Target: exodeoxyribonuclease VIII from Lactococcus, possibly a single domain of it: MDIIVDLETLGTDVDSTVIQIAASEFDITTGKLVGQPFNECVDLHYVPEIKASGSTLKFWLGHPENQKVIRDIVARGESARNSEYQLWNAFFVWLMEKSIECDGKLKLWGNGISFDNMIIKHHLGNDYVGNGRYNQVVKFWNERDARTLVDMYCRKAKISDRDFKNSIPNENKHDAMSDIIWEAKFLSAAYNGLDFKEKQDEEV
Starting binder, a nanobody (VHH), numbered sequentially along the chain: QVQLVESGGGLVQPGRSLRLSCAASGYNLSKYVMAWYRQAPGKQRELVASINSKGKTLYADSVKGRFTISRDNGKNTVYLQMNSLKPEDTAVYYCNVLIFDYWGQGTQVTVSS

Here is the predicted structure of the unmutated complex.
Amino acid sequence: MDIIVDLETLGTDVDSTVIQIAASEFDITTGKLVGQPFNECVDLHYVPEIKASGSTLKFWLGHPENQKVIRDIVARGESARNSEYQLWNAFFVWLMEKSIECDGKLKLWGNGISFDNMIIKHHLGNDYVGNGRYNQVVKFWNERDARTLVDMYCRKAKISDRDFKNSIPNENKHDAMSDIIWEAKFLSAAYNGLDFKEKQDEEV
Amino acid sequence: QVQLVESGGGLVQPGRSLRLSCAASGYNLSKYVMAWYRQAPGKQRELVASINSKGKTLYADSVKGRFTISRDNGKNTVYLQMNSLKPEDTAVYYCNVLIFDYWGQGTQVTVSS
């Protein structure tokens, strides 16, 4: 079972405040999301210590489209009244449901794993020292990096990662739900664009 | 408030069986993921088995084939059938409602000759 996840954050460190989590099962061959996605936002009023970076705040404030997106995320979080604990516990339970469905063989795709997966590990706990919830739902050998697949395809196809990704529309960029729809599509395009057979001389 | 009460623990010889129960009150648990965890002395609490609302189950490798988690929604109760018990299964066993992060008090299982 393949799961795509995207996080919207106030910083780039592993302990940065996460303001939105979106995740879904997806079919890598079709690029379609499968089943009910997870899409939840935090109520910043119930975050006891906001951890943010100047560069991330400038990103959110520096462009009118980004300003609209973060405003919508914050408004959704206020409406939901999700504490930081409630957000992460709900995500853990959603992952556990998926893990049960696939007999513990859940593959978690981050864009990339040094950001999404590391932040999730920090907030859920992932270690052999205790009650780490991450290892209960995702085994470390089942982590997948979207950037690796895209790079392999783009190098073989001799196109830039930027041009490849931009060929696929994203209707509400930097909203985590819109981003996972977009990422599932470009992962599928990259996956299907890889040829494990020698090319035939069909063009002759 | 949800209250969880584990029972059915005890002292048993290796190779014997026990059945743990987790009775819930104050809320209908039929729609939620339920789990059994265990904690041995000096060790961390570990996931043993989980069961979703559809009755599908997931087991730790160390207990797969020996333990069976089940639920009776009519009694609002979750069970852990433990067969072929080993000394390594000695622990306090806890039931948990994952979405609420509610824990019972635990029940001691001791497997020794």
Nothing here was measured in a laboratory: the structures and the effects on binding are all computational predictions.

### N to D at position 52

Problem: N52 lies in CDR2 of the binder and packs against the target's I100. Does N to D at position 52 favour binding or disfavour it?

Solution: It is predicted to disfavour it. D52 still packs against I100, but nearby L58 loses its contact with the target's G104, while I99 gains one with A90. A likely reason is charge: the replacement puts a negative group in a neighbourhood that already holds the target's acidic E97 and E101. N52 stays.

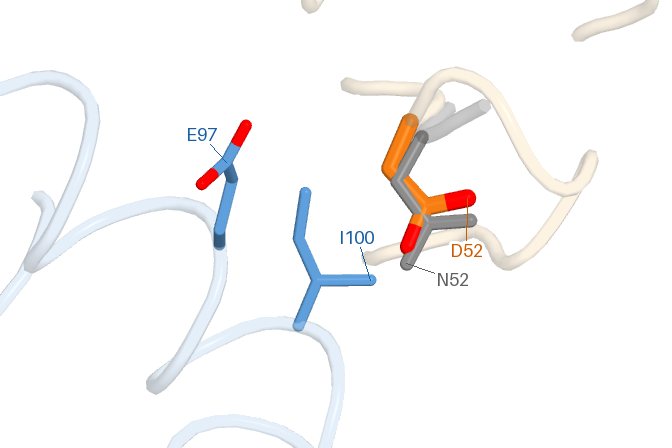
N to D at position 52, with the old side chain in gray, the new one in orange and the target's E97 and I100 in blue. Only one of the repeated predictions is pictured each time, with dashes for its possible hydrogen bonds; the text counts only contacts that most of the models share.

### Y to L at position 32

Problem: Y32 sits in CDR1 and makes no steady contact with the target. Would you be so kind as to tell me whether the variant with Y to L at position 32 binds the target more tightly or more loosely than the running best does?

Solution: More tightly, by prediction. L32 does not touch the target either, so its own contacts cannot explain the gain. The neighbours do shift: V33 now packs against the target's V93, S50 against I100 and N52 against E97. An indirect effect through these residues is possible. L32 is carried forward.

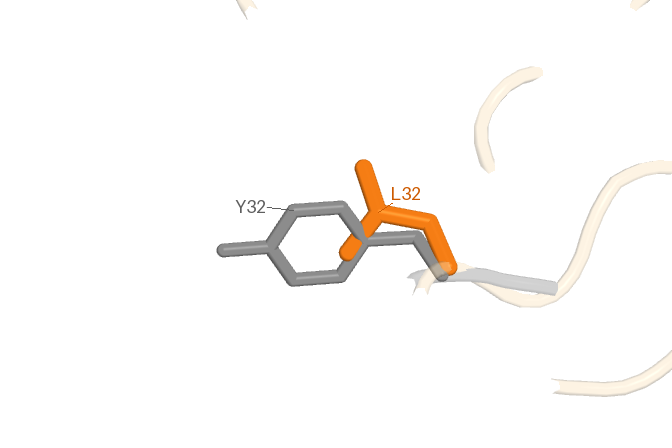
Y to L at position 32, with no target residue close enough to be drawn.

### L to Y at position 58

Problem: L58, in CDR2, packs against the target's I100, D103 and G104. If you tried L to Y at position 58 in the binder, what outcome for binding would you anticipate?

Solution: A steep decline is predicted. The model finds no reliable placement for the variant, so no new contacts can be described. Tyrosine is larger than leucine and carries a polar hydroxyl, and it may simply not fit where leucine did. L58 stays.

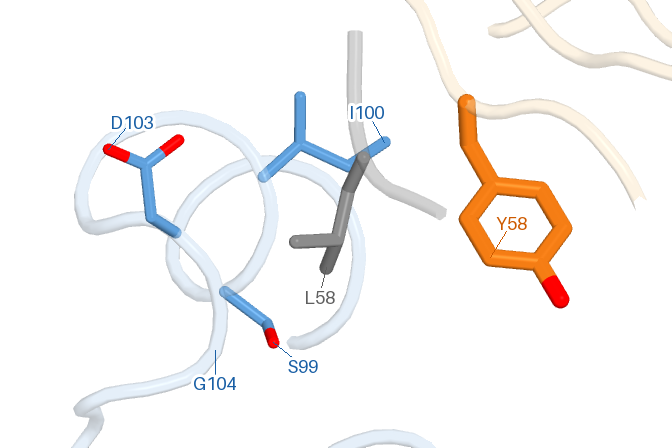
L to Y at position 58, with the target's S99, I100, D103 and G104.

### S to N at position 50

Problem: S50, in CDR2, packs against the target's I100. Does the variant with S to N at position 50 still hold onto the target as well as before?

Solution: No, it is predicted to hold on far less well. N50 reaches both M96 and I100 of the target, yet V33 loses V93 and S53 loses a hydrogen bond to E97. Asparagine is bulkier than serine, and its polar group gains no hydrogen bond beside these two hydrophobic residues, which may be why the extra contact does not pay. S50 stays.

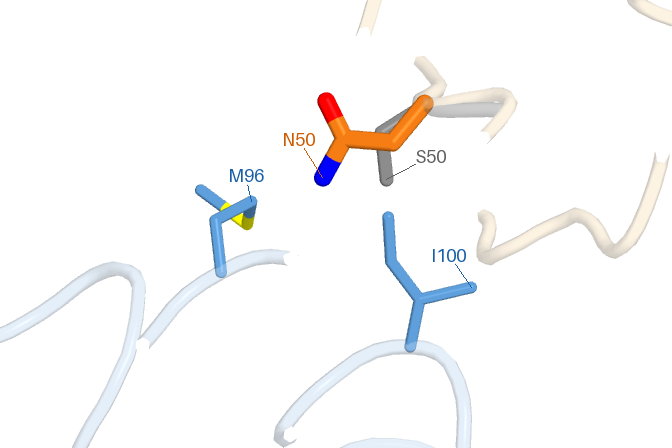
S to N at position 50, with the target's M96 and I100.

### S to R at position 50

Problem: The same serine, still packed against the target's I100, now gives way to a long, positively charged side chain. What is the net effect on binding when the running best is altered to give the variant with S to R at position 50?

Solution: A large net loss in predicted binding. The variant has no dependable modelled pose, so where R50 would go is unknown. Size and charge next to a hydrophobic isoleucine are the probable trouble. S50 stays.

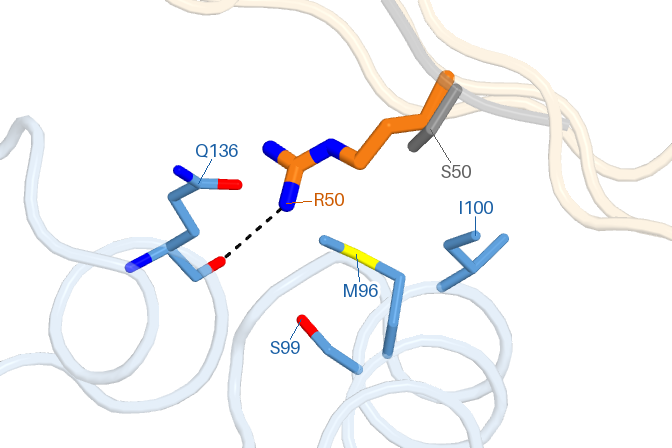
S to R at position 50, with the target's M96, S99, I100 and Q136.

### S to D at position 50, L to V at position 98, F to L at position 100

Problem: Three replacements arrive together. S50 packs against the target's I100. In CDR3, L98 makes a backbone hydrogen bond to the target's N89 and packs against F92 and M96, while the binder's F100 only grazes N89. What does this trio do to binding?

Solution: It is predicted to weaken binding severely. No trustworthy pose emerges, so there are no new contacts to read. A negative charge at position 50 and a smaller side chain at position 98 could each hurt, but this variant cannot divide the blame. All three original residues stay.

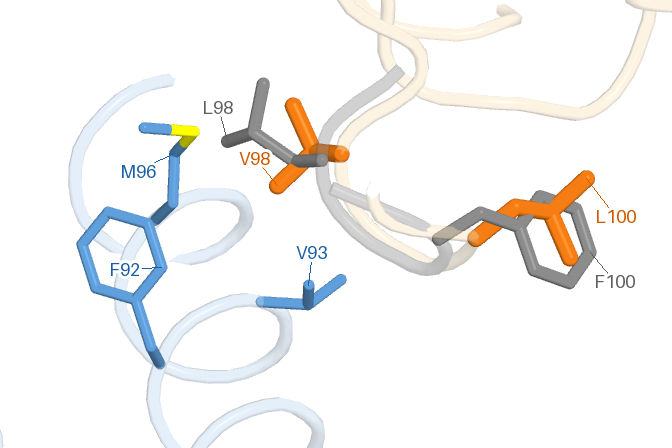
L to V at position 98 and F to L at position 100, with the target's F92, V93 and M96.

### T to A at position 57, I to Q at position 99, D to N at position 101

Problem: T57, in CDR2, has only a marginal contact with the target's I100. In CDR3, I99 makes a backbone hydrogen bond to N89 and packs against V93, and D101 hydrogen-bonds to Y85 and packs against it. Do these three replacements, taken together, favour binding or disfavour it?

Solution: They are predicted to favour it. All three new residues keep the contacts of the old ones. Elsewhere, L58 gains the target's S99, while V33 loses V93, S50 loses its firm packing on I100 and N52 loses E97. The contacts therefore do not explain the gain, and the credit cannot be split. A57, Q99 and N101 are all carried forward.

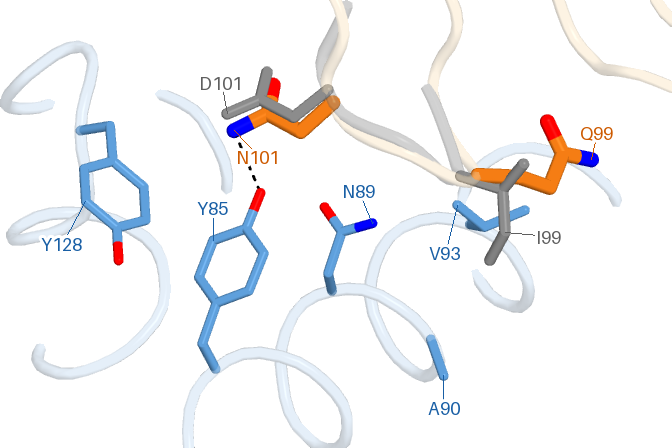
I to Q at position 99 and D to N at position 101, with the target's Y85, N89, A90, V93 and Y128.

### L to V at position 98

Problem: L98 makes a backbone hydrogen bond to the target's N89 and packs against F92 and M96. Would you kindly say whether the variant with L to V at position 98, now on its own, binds more tightly or more loosely than the running best?

Solution: More loosely, the prediction says. V98 still packs against F92 and M96, and V33 gains M96, but the backbone hydrogen bond to N89 is gone. Valine is also smaller, so it probably fills less of this hydrophobic spot. L98 stays.

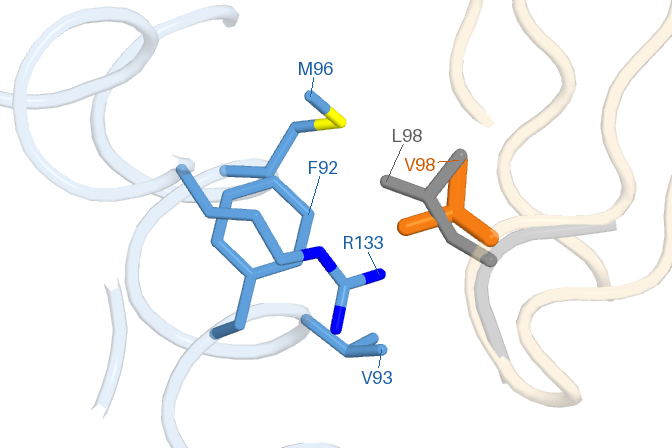
L to V at position 98, with the target's F92, V93, M96 and R133.

### N to W at position 52

Problem: N52 packs against the target's I100. If you tried N to W at position 52 in the binder, what outcome for binding would you anticipate?

Solution: A marked decline, according to the prediction. The model cannot place this variant with confidence. Tryptophan is far bulkier than asparagine, so crowding is a reasonable suspicion, though no contacts are available to confirm it. N52 stays.

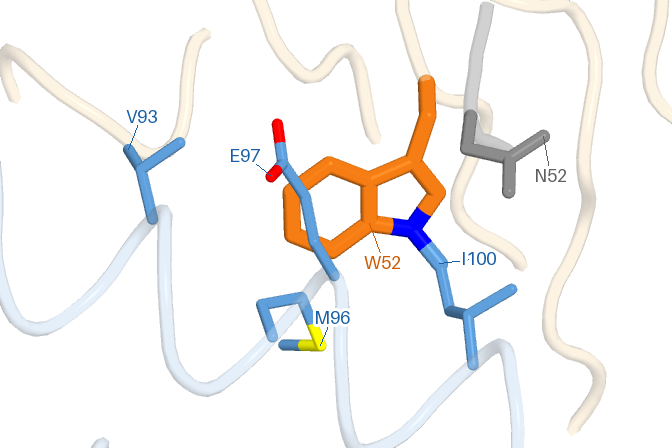
N to W at position 52, with the target's V93, M96, E97 and I100.

### S to R at position 50, F to I at position 100, N to R at position 101

Problem: S50 lightly touches the target's M96 and I100, the binder's F100 grazes N89, and N101 hydrogen-bonds to Y85 and packs against it. Does the variant with all three replacements still hold onto the target as well as before?

Solution: No, the prediction has it holding on much less well. R50 packs against M96 and hydrogen-bonds to Q136, R101 leaves Y85 for Y128, and the binder's new I100 barely meets Y128. R45 gains V129 and S53 a hydrogen bond to E97, but the framework residues Y37 and L47 lose Q136. The large R50 may displace them, though the three replacements cannot be judged separately. None is kept.

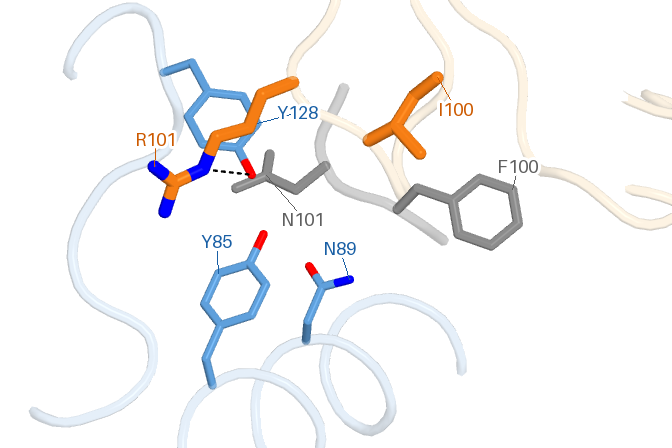
F to I at position 100 and N to R at position 101, with the target's Y85, N89 and Y128.

### V to I at position 33

Problem: V33, in CDR1, packs against the target's E97. What is the net effect on binding when the running best is altered to give the variant with V to I at position 33?

Solution: A net gain in predicted binding. I33 keeps E97 and adds M96, and N52 now hydrogen-bonds to E97 and packs against it. N101 gives up its packing on Y85 but keeps the hydrogen bond. The longer hydrophobic side chain probably helps by reaching the hydrophobic methionine. I33 is carried forward.

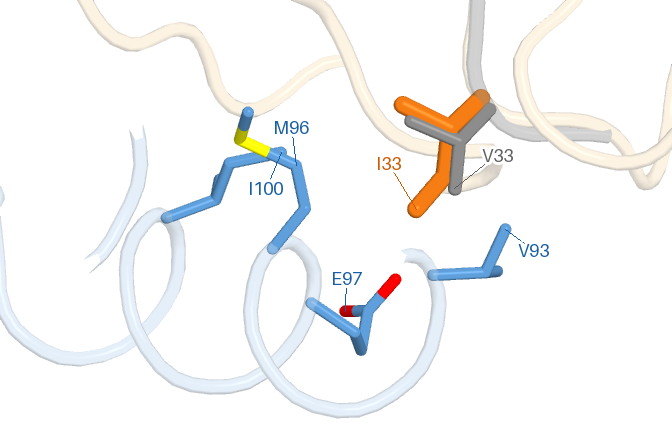
V to I at position 33, with the target's V93, M96, E97 and I100.

### S to K at position 50

Problem: S50 makes only slight contact with the target's M96 and I100. What does S to K at position 50 do to binding?

Solution: It weakens binding greatly, by prediction. K50 packs against M96 and hydrogen-bonds to Q136, I33 gains I100, R45 gains V129 and N101 gains Y128. Against that, Y37 and L47 both lose Q136. One new hydrogen bond seems a poor exchange for those framework contacts. S50 stays.

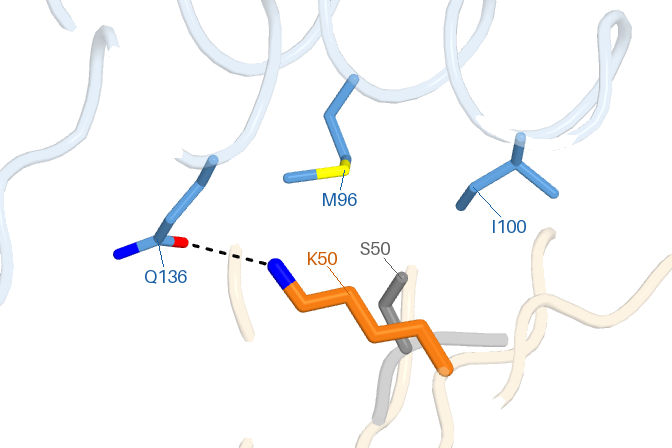
S to K at position 50, with the target's M96, I100 and Q136.

### L to F at position 98

Problem: L98 still makes its backbone hydrogen bond to the target's N89 and packs against F92 and M96. Does L to F at position 98 favour binding or disfavour it?

Solution: The prediction is that it disfavours it. F98 packs against the same F92 and M96, but the backbone hydrogen bond to N89 disappears, as it does with valine here. The larger aromatic ring may be too big to sit as leucine does. L98 stays.

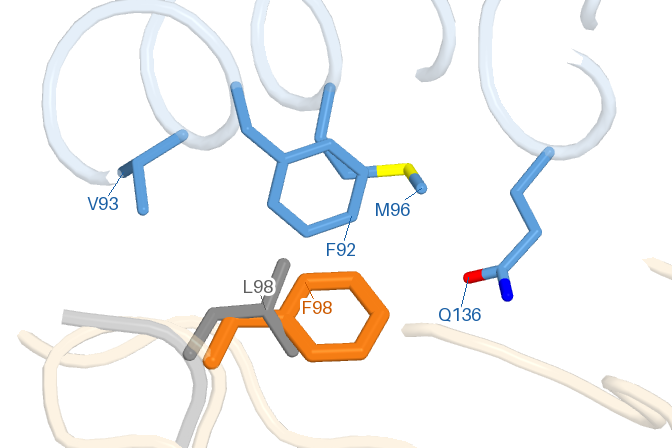
L to F at position 98, with the target's F92, V93, M96 and Q136.

### I to E at position 33, I to T at position 51, L to I at position 58

Problem: I33 packs against the target's M96 and E97, I51 in CDR2 just brushes I100, and L58 packs against S99, I100, D103 and G104. Does the variant with these three replacements bind more tightly or more loosely than the running best?

Solution: Far more loosely, it is predicted. No pose is reliable enough to show new contacts. E33 would bring a negative charge towards the target's acidic E97, a plausible fault, but the other two replacements may share in the loss. None is kept.

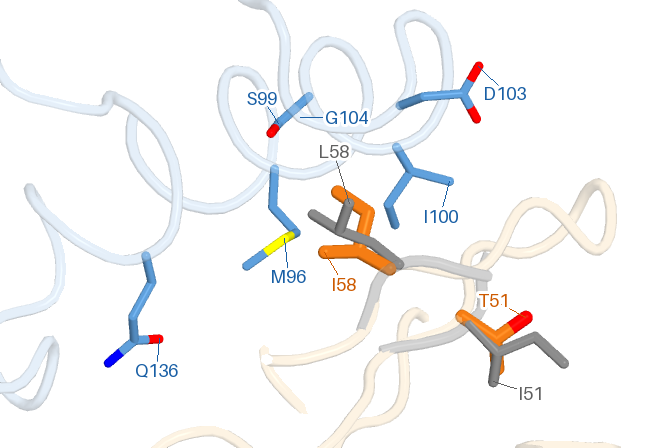
I to T at position 51 and L to I at position 58, laid onto the earlier design's pose, with the target's M96, S99, I100, D103, G104 and Q136.

### N to I at position 52

Problem: N52 now hydrogen-bonds to the target's E97 and packs against E97 and I100. If you tried N to I at position 52, what would you anticipate for binding?

Solution: A decline is predicted. I52 packs against the same two residues, but the hydrogen bond to E97 is lost, and an isoleucine side chain has no means of forming one. I33 also loses M96, and L58 loses S99. N52 stays.

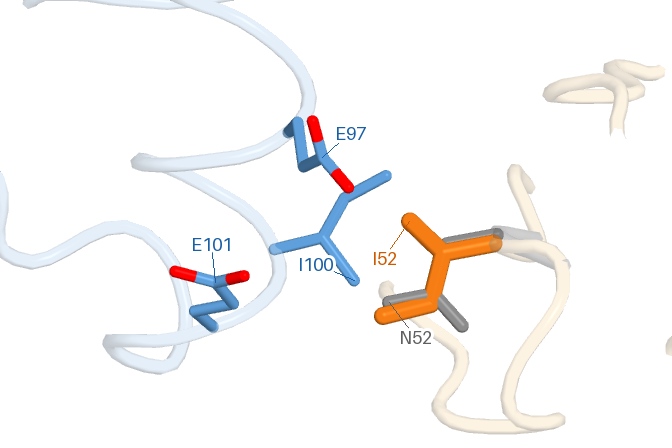
N to I at position 52, with the target's E97, I100 and E101.

### N to S at position 101

Problem: N101, in CDR3, hydrogen-bonds to the target's Y85. Does the variant with N to S at position 101 still hold onto the target as well as before?

Solution: Yes, just about as well, by prediction. S101 also hydrogen-bonds to Y85, so either small polar side chain seems to serve. With no gain to bank, N101 stays.

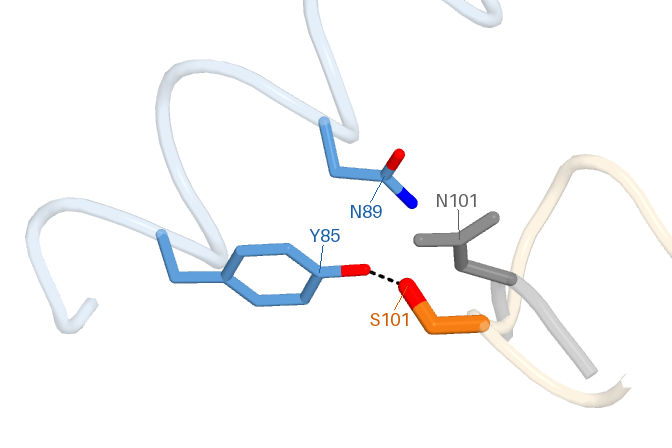
N to S at position 101, with the target's Y85 and N89.

### N to P at position 52

Problem: N52 holds its hydrogen bond to the target's E97 and packs against E97 and I100. What is the net effect on binding of N to P at position 52?

Solution: A heavy net loss in predicted binding. The modelled pose is too uncertain to read contacts from. Proline's side chain cannot form the hydrogen bond, and its ring stiffens the backbone, so either could be at fault. N52 stays.

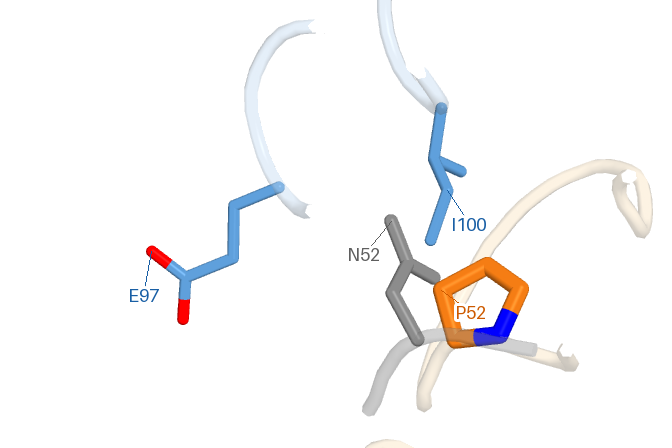
N to P at position 52, with the target's E97 and I100.

### S to W at position 50, Q to Y at position 99, N to Y at position 101

Problem: S50 lightly touches the target's M96 and I100, Q99 makes a backbone hydrogen bond to N89 and packs against V93, and N101 hydrogen-bonds to Y85. What do these three aromatic replacements do to binding?

Solution: They are predicted to weaken it drastically. W50 packs against M96, I100 and Q136. Y99 packs against N89 and V93 without the backbone hydrogen bond, and Y101 swaps Y85 for packing on Y128 and a hydrogen bond to R133. I33 gains I100 and R45 gains V129, but Y37 and L47 lose Q136, and N52 no longer packs against E97. Bulk at position 50 is again a suspect, though not an isolated one. None is kept.

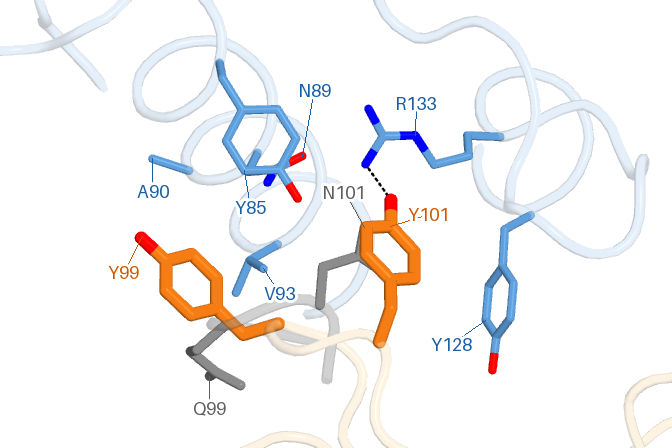
Q to Y at position 99 and N to Y at position 101, with the target's Y85, N89, A90, V93, Y128 and R133.

### What this target wants from a binder

The overall best is the variant that brings in I33, on top of L32, A57, Q99 and N101. It is predicted to bind far better than the starting design.

Final binder: QVQLVESGGGLVQPGRSLRLSCAASGYNLSKLIMAWYRQAPGKQRELVASINSKGKALYADSVKGRFTISRDNGKNTVYLQMNSLKPEDTAVYYCNVLQFNYWGQGTQVTVSS

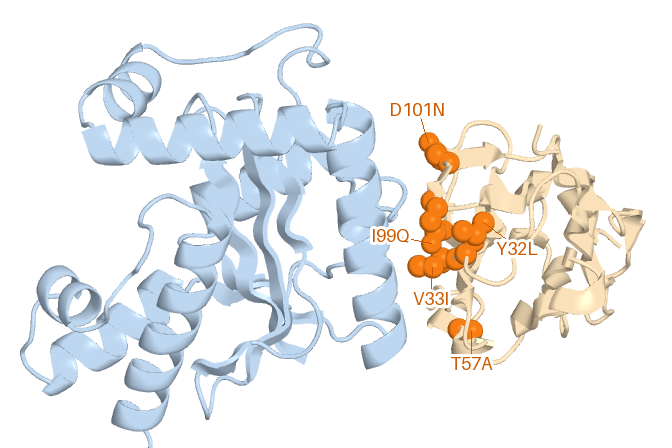
The whole final complex, target pale blue and binder pale orange, with the side chains that differ from the start as orange spheres.

The predictions favour a hydrophobic side chain at position 33, with isoleucine ahead of valine, against the target's M96 and E97. Position 50 wants to stay small: asparagine, arginine and lysine each cost a great deal alone, and the variants with aspartate or tryptophan there also fare badly. Position 52 favours asparagine, which can hydrogen-bond to E97; aspartate, isoleucine, tryptophan and proline all lose.

Leucine suits position 58, where tyrosine fails badly; isoleucine is tried only in company. Leucine also suits position 98, since both valine and phenylalanine lose the backbone hydrogen bond to N89. Position 101 accepts a small polar residue, asparagine or serine, facing Y85. Glutamine at position 99 keeps the contacts isoleucine made, but its own share of the gain is unknown, as is that of A57. L32 helps without touching the target.

K56, never varied, hydrogen-bonds to the backbone of E101 and forms a salt bridge with D103, so a positive charge looks well placed there. Y37 and L47 pack on Q136, and it seems wise to avoid bulk at position 50 that might cost those contacts.